# An antibody Fv against ThiS

An isoleucine in the C-terminal tail of ThiS, a bacterial thiamine biosynthesis protein, offered the antibody both a hydrophobic side chain and a backbone free for hydrogen bonding. The site ran from that tail across neighboring strands to a loop and a helix. Every structure described here, and every gain, loss or tie, was a computational estimate rather than a measurement.

Target sequence: MIKVNGRDREWEEYLTVELLLKKCKYTFPLIMVKVSGKYIPKEKYKDTLIMDGDDVQVIHSIAGG

Starting Fv: VH: EVQLVESGGGLVQPDGSLRLSCAVSGYSVSSYSPWNWIRQAPGKGLEWVASVYDDGSTYYNPSVKGRITISRDDSKNTFYLQMNSLRAEDTAVYYCARIKDTEDGFMFDVWGQGTLVTVSS VL: DIQLTQSPSSLSASVGDRVTITCRASQSVTQNGVNLLNWYQQKPGKAPKLLIYAASNLQSGVPSRFSGSGSGTDFTLTISSLQPEDFATYYCQQLLYLPFTFGQGTKVEIK

The two are predicted to dock like this:
């Protein structure tokens, strides 16, 4: 299990930041990610693995609201 | 050192068109940072106009939607603001600016010096 | 749209004075503990310059007499000891909700 913005999600082997954002449908244009307190720049999303037990924080702009 | 330089401002008649350019140096316009236009009418405050993002998506202030198009040309490291059906309320200094993301938040960290657009009455 | 209301709209102060400017948002601009509220300085005829990001983080090269605080809807910019070069208009600005919006500005004049 991992946390994404405080909510539990299933962890899987080879889970990258990029794959997690796709599974969560986080398609926001302005977005920032931390994995267990570590800031992950967008260029590293594809190559950054999320480990079982990680706490993922996603900050994003809100369109239309 | 990232620098942004606006050009293309000038005097234009009502209902006319104008294209502004923002030349980017020291950083690629195709990188992950969003590119923006912000305007300031004489003696007034700042108004965000439009953004273009790394995936090509665009967003506009409702005040200008339908008359203004933001675009970019990666081969020239430049982004643009196409302005149509211009009105007196569009008279302003137009700044281009970059949004930077950090571990702490988002901000307009680099601004150009501005280009004046005057719509004659 | 998120309206940002600054107070005061203008002020006049002496060199050495402590100056406080407030920014009130029509709804919270804080997400997951991150304050998406920035402060800019603009001098006449010049582009805005970033001072403070995420409510309280001082931008590189900005004098330490500038500080920011607040969360949610209420934010403050403070100049601890006003200097002659601080004559400018100050803007708060939010980046949580589209359209991105600025406060109406606070003009600071030196007596």
């Amino acid at each position: 299990m991992i946390k994404v913005n405080g909510r539990d999600r299933e962890w899987e082997e080879y889970l990258t930041v990029e794959l997690l954002l796709k599974k969560c449908k986080y398609t926001f244009p302005l977005i920032m990610v931390k994995v267990s307190g570590k800031y992950i720049p967008k260029e590293k999303y594809k190559d950054t693995l999320i480990m079982d037990g990680d706490d993922v924080q996603v900050i994003h702009s809100i369109a239309g609201g | 050192e990232v620098q942004l330089v606006e050009s293309g401002g000038g005097l234009v008649q009502p209902d006319g068109s104008l294209r502004l350019s923002c030349a980017v140096s020291g950083y690629s316009v195709s990188s992950y940072s969003p590119w923006n236009w912000i305007r300031q009418a004489p003696g007034k405050g700042l108004e965000w106009v439009a953004s273009v993002y790394d995936d090509g998506s665009t967003y506009y202030n409702p005040s200008v939607k339908g008359r203004i198009t933001i675009s970019r040309d990666d081969s020239k490291n430049t982004f643009y603001l196409q302005m149509n059906s211009l009105r007196a309320e569009d008279t302003a200094v137009y700044y281009c600016a970059r949004i930077k993301d950090t571990e702490d938040g988002f901000m307009f960290d680099v601004w150009g010096q501005g280009t004046l657009v005057t719509v004659s009455s | 749209d998120i309206q940002l209301t600054q107070s005061p709209s203008s002020l006049s102060a002496s060199v050495g004075d402590r100056v406080t400017i407030t920014c009130r948002a029509s709804q919270s601009v804080t997400q997951n503990g991150v304050n998406l509220l920035n402060w800019y300085q603009q001098k006449p005829g010049k582009a805005p310059k970033l001072l403070i990001y995420a409510a309280s983080n001082l931008q590189s090269g900005v004098p330490s007499r500038f500080s920011g605080s607040g969360s949610g809807t209420d934010f403050t910019l403070t100049i601890s000891s006003l200097q002659p070069e601080d004559f400018a208009t100050y803007y708060c600005q939010q980046l949580l909700y589209l359209p991105f919006t600025f406060g109406q500005g606070t003009k600071v004049e030196i007596k």

Binder residues carry HC (heavy chain) or LC (light chain), numbered sequentially along each; all others belong to the target. The starting design was the first baseline. Its LC CDR3 held the tail at Ile62, its LC CDR1 covered Ile59, and its HC loops reached from Pro29 and Met32 to Lys42.

## The HC loops

The first candidate, HC Asp104 to Tyr, was predicted to be neutral for binding. Both side chains only grazed Met32, so the ring apparently found little to cover, although LC Phe100 gained contact with Leu30.

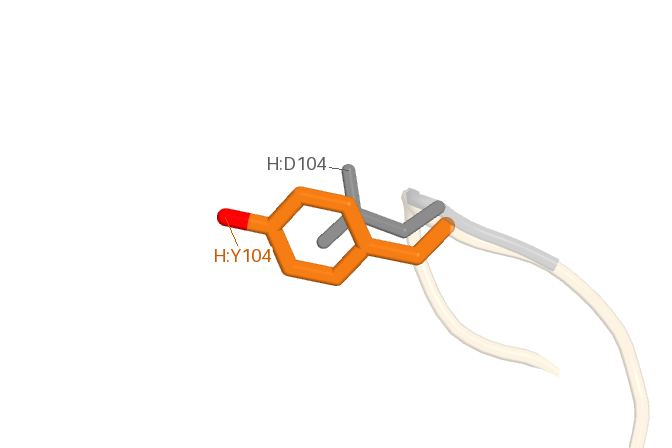
HC Asp104 to Tyr, with no target residue near enough to draw; close-ups show old side chains in gray, new ones in orange and target residues in blue. Dashes in these pictures mark polar contacts in a single prediction; the text follows the consensus of the predictions, so the two can differ.

With HC Tyr59 to Ser, predicted binding persisted essentially unchanged. The short serine gave up the tyrosine's contact with Pro29, and at Leu30 LC Phe100 replaced HC Tyr53. The ring seemed dispensable, and the baseline stayed.

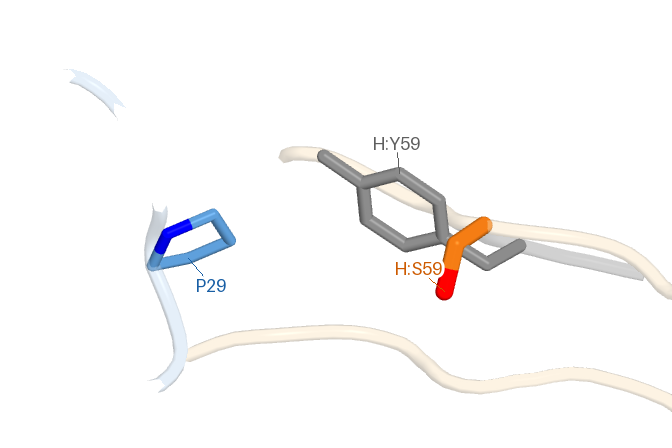
HC Tyr59 to Ser, beside Pro29.

When the binder took on HC Asp101 to Val together with HC Met107 to Ala, its modelled engagement was greatly enhanced. The aspartate had hydrogen-bonded to Tyr39, whereas valine lightly brushed Leu30, Ile31, Met32 and Tyr39. Neither side chain at HC 107 touched the target steadily.

Meanwhile, HC Phe106 extended its reach to Ile59 and His60, and LC Phe100 met Ser61. Removing a charge beside a hydrophobic patch, or trimming bulk within the loop, may have let the rings settle closer. Neither substitution could be credited alone, and the pair became the new baseline.

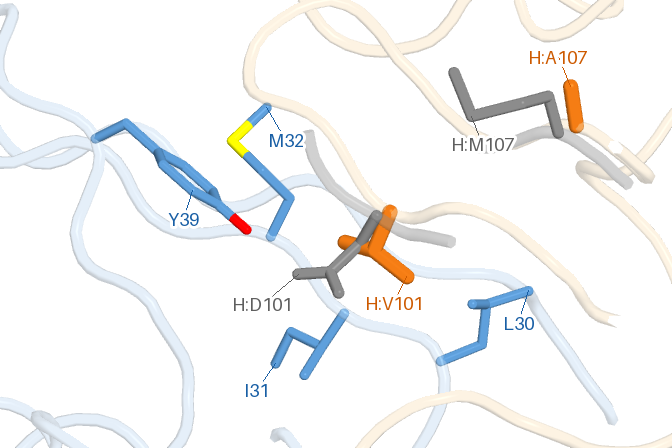
HC Asp101 to Val and HC Met107 to Ala, with Leu30, Ile31, Met32 and Tyr39.

Computed binding after HC Pro34 to Phe remained comparable. Proline had only skimmed Leu30, while phenylalanine lay against both Pro29 and Leu30. HC Asp55 also reached Pro29, and LC Asn32 leaned on Asn5. The contacts did not explain why this extra coverage earned nothing.

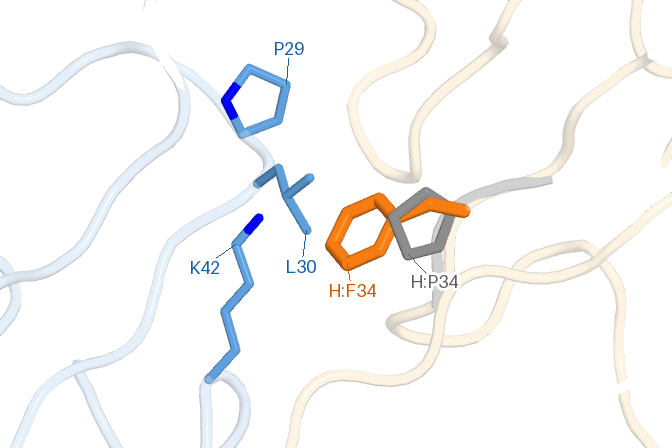
HC Pro34 to Phe, near Pro29, Leu30 and Lys42.

## The tail, the helix and the strands between

The LC Leu98 to Ile form was predicted to grip the target about as tightly as the baseline. Both isomers touched Phe28 and Ala63 and kept the backbone hydrogen bond with Ile62, which needs no particular side chain.

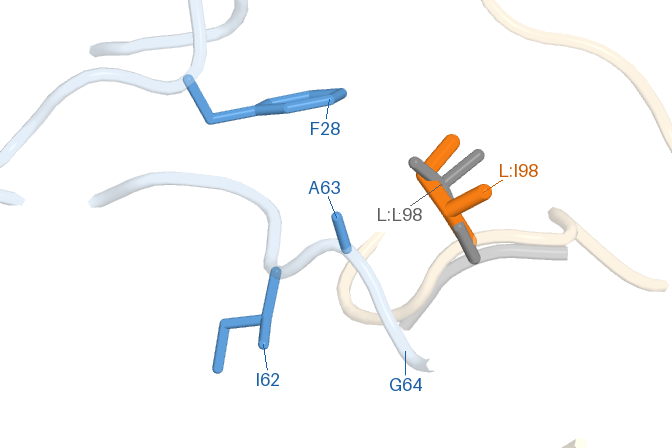
LC Leu98 to Ile, with Phe28, Ile62, Ala63 and Gly64.

Taken alone, HC Asp54 to Glu was expected to roughly match the baseline's binding. The salt bridge with Lys42 survived, and the longer side chain also rested against the lysine. Either acid could apparently reach this flexible partner.

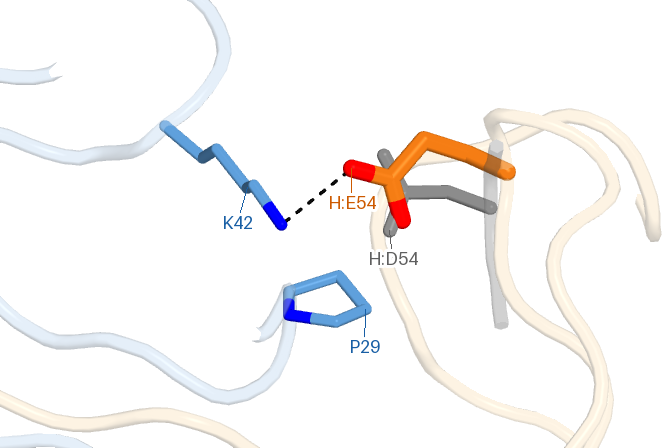
HC Asp54 to Glu, near Pro29 and Lys42.

For HC Phe106 to Trp, the computed verdict was neutral. Tryptophan covered Leu30, Ile31, Met32, Ile59 and His60, as phenylalanine had, and added Ser61. LC Leu36 lost Ile59, however, perhaps offsetting the larger ring's reach.

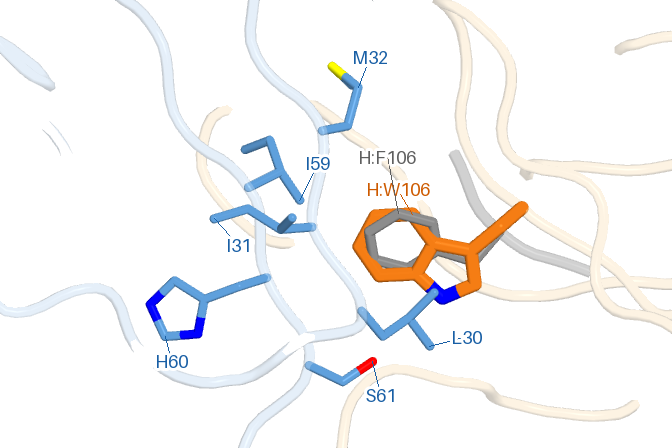
HC Phe106 to Trp, among Leu30, Ile31, Met32, Ile59, His60 and Ser61.

For the HC Tyr32 to Trp candidate, modelled binding stayed about level. Tyrosine had lain along Lys42 and Glu43 on the helix, and tryptophan kept only Lys42. Contact with Glu43 therefore seemed to matter little.

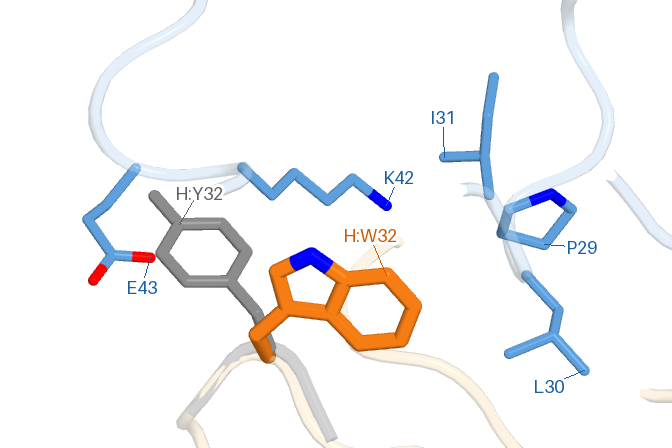
HC Tyr32 to Trp, with Pro29, Leu30, Ile31, Lys42 and Glu43.

With HC Glu103 to Val, predicted engagement was preserved. A backbone hydrogen bond to Lys34 gave way to nonpolar contact with that residue, while contact with Tyr39 remained. The negative charge appeared unnecessary. None of these ties displaced the baseline.

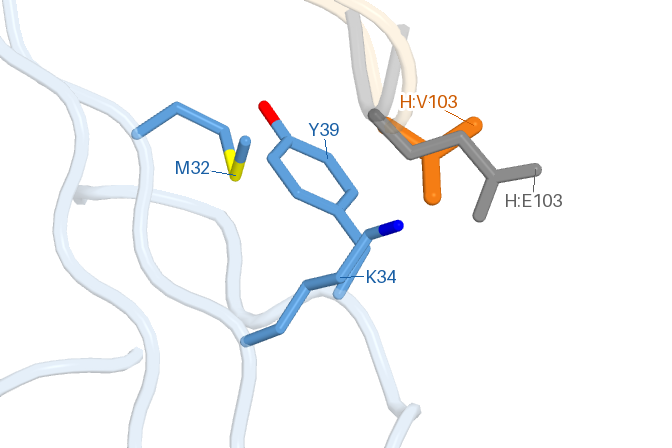
HC Glu103 to Val, near Met32, Lys34 and Tyr39.

## The Ile59 strand and the Phe28 loop

Predicted binding after LC Asn32 to Leu improved. Asparagine had hydrogen-bonded to Asn5; leucine rested against it instead, retaining the contact with Ile59 and the backbone hydrogen bond to Gln57. A nonpolar side chain plausibly suited the neighborhood of Ile59, since polar groups pay a price for shedding water. Although LC Leu98 lost Ala63, this candidate became the baseline.

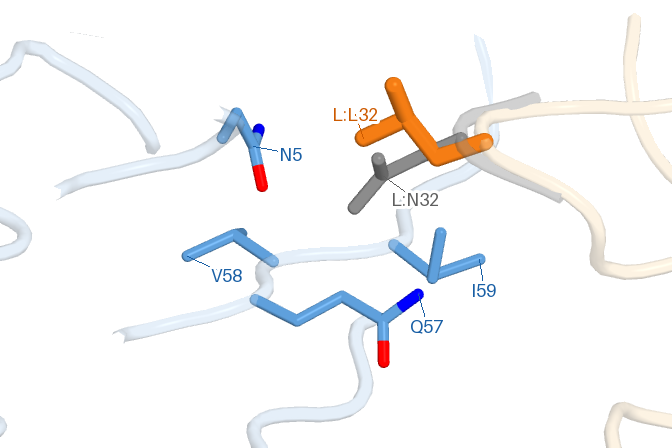
LC Asn32 to Leu, with Asn5, Gln57, Val58 and Ile59.

The HC Phe106 to Leu form gripped far less tightly in the model and was set aside. Leucine kept Leu30 but lost Ile31, Met32, Ile59 and His60, and LC Phe100 came away from Ser61. Since tryptophan had been tolerated, spanning these strands probably required a broad ring rather than hydrophobicity alone.

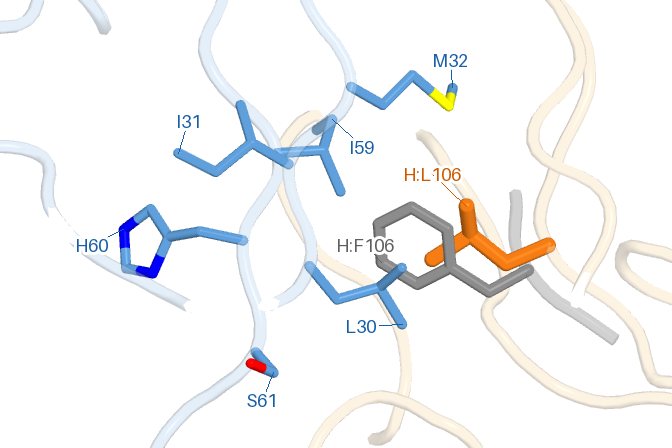
HC Phe106 to Leu, among Leu30, Ile31, Met32, Ile59, His60 and Ser61.

Tried on this later baseline, HC Tyr59 to Ser was again expected to bind about as tightly. Tyrosine now touched Phe28 and Pro29, whereas serine merely grazed Phe28. HC Tyr53 lost Leu30, and LC Leu98 recovered Ala63. The ring again seemed optional, but the baseline kept it.

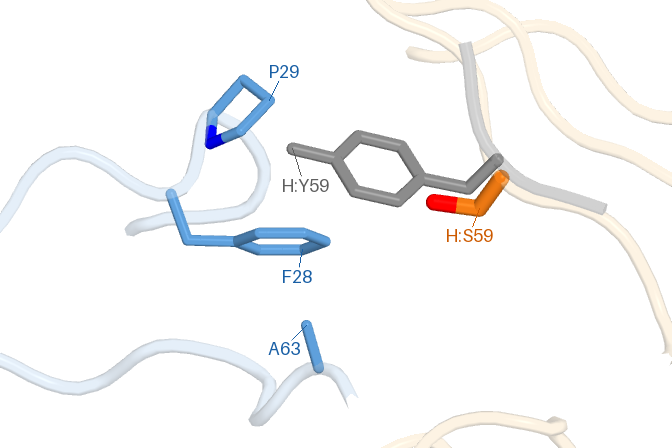
HC Tyr59 to Ser, near Phe28, Pro29 and Ala63.

HC Phe106 to Glu was predicted to be strongly destabilizing for binding. The complex could not be modelled with confidence, leaving the glutamate's contacts unknown. Replacing the ring with a charge beside Leu30, Ile31, Met32 and Ile59 would plausibly both sacrifice packing and make burial costly.

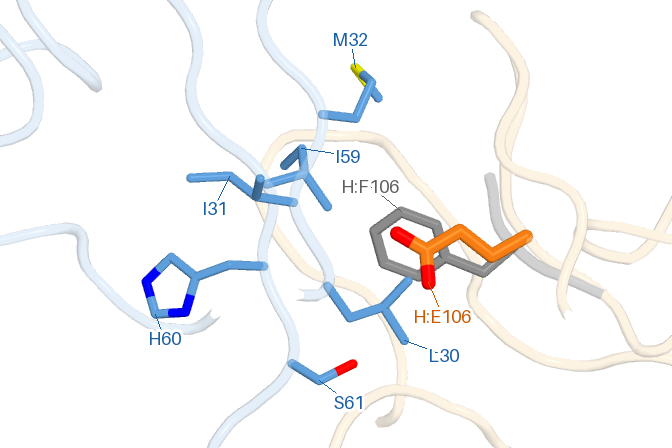
HC Phe106 to Glu, laid onto the baseline's pose among Leu30, Ile31, Met32, Ile59, His60 and Ser61.

## Around Ser61 and Lys42

For LC Phe100 to Leu, computed binding deteriorated sharply. Phenylalanine had touched Ser61, but leucine made no lasting contact. The losses spread: HC Phe106 left His60, HC Tyr59 left Phe28, and LC Leu95 lost its backbone hydrogen bond to Ser61. The ring, which the baseline retained, probably braced the surrounding loops.

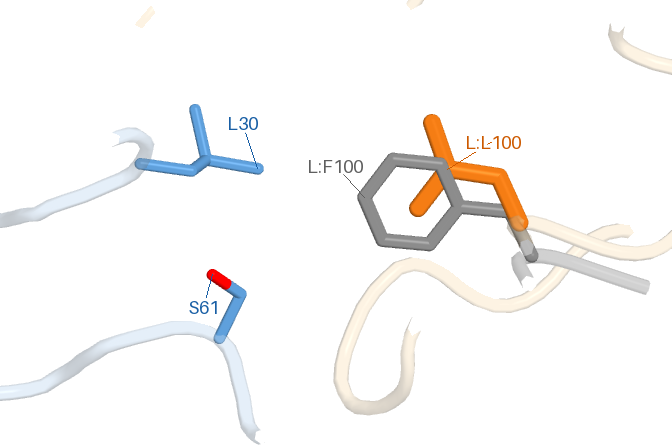
LC Phe100 to Leu, near Leu30 and Ser61.

With HC Tyr32 to Met, modelled engagement held steady. Methionine lay along Lys42 and Glu43 as tyrosine had, though HC Asp54 sat less snugly against Lys42. Together with the tryptophan result, this suggested that various sizable side chains could serve here.

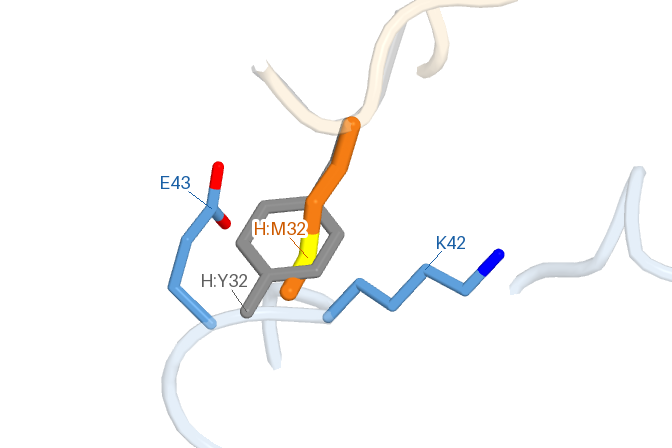
HC Tyr32 to Met, beside Lys42 and Glu43.

## What ThiS asks of a binder

The best design carried HC Asp101 to Val, HC Met107 to Ala and LC Asn32 to Leu. It was predicted to bind far better than the start, with a confidently modelled interface.

Final Fv: VH: EVQLVESGGGLVQPDGSLRLSCAVSGYSVSSYSPWNWIRQAPGKGLEWVASVYDDGSTYYNPSVKGRITISRDDSKNTFYLQMNSLRAEDTAVYYCARIKVTEDGFAFDVWGQGTLVTVSS VL: DIQLTQSPSSLSASVGDRVTITCRASQSVTQLGVNLLNWYQQKPGKAPKLLIYAASNLQSGVPSRFSGSGSGTDFTLTISSLQPEDFATYYCQQLLYLPFTFGQGTKVEIK

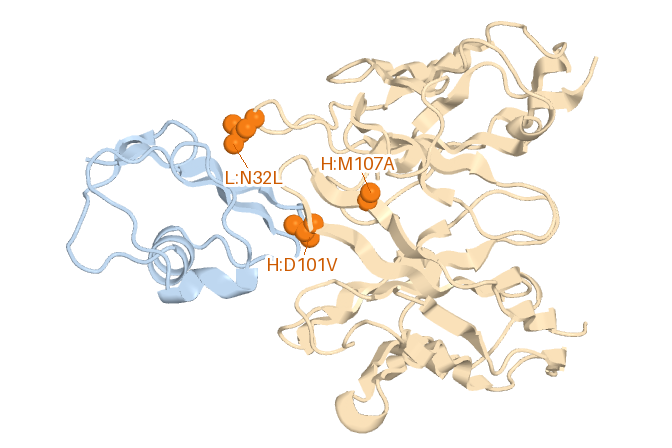
The final complex, with the target in pale blue, the binder in pale orange and substituted side chains as orange spheres.

The predictions favored a large aromatic at HC 106, spanning Leu30 to Met32, Ile59 and His60, and phenylalanine at LC 100 beside Ser61. They also favored leucine at LC 32 against Asn5 and Ile59, and the small nonpolar pairing of HC Val101 and HC Ala107. The final model held the tail through backbone hydrogen bonds from LC Leu95, LC Leu96 and LC Leu98 to Ser61 and Ile62.

Either acid at HC 54 could pair with Lys42. HC 32, 34, 59, 103 and 104 and LC 98 tolerated the substitutions tried, without predicted benefit. Above all, the predictions argued against shrinking HC Phe106 or LC Phe100 to leucine, and against placing a negative charge at HC 106, over the target's hydrophobic patch.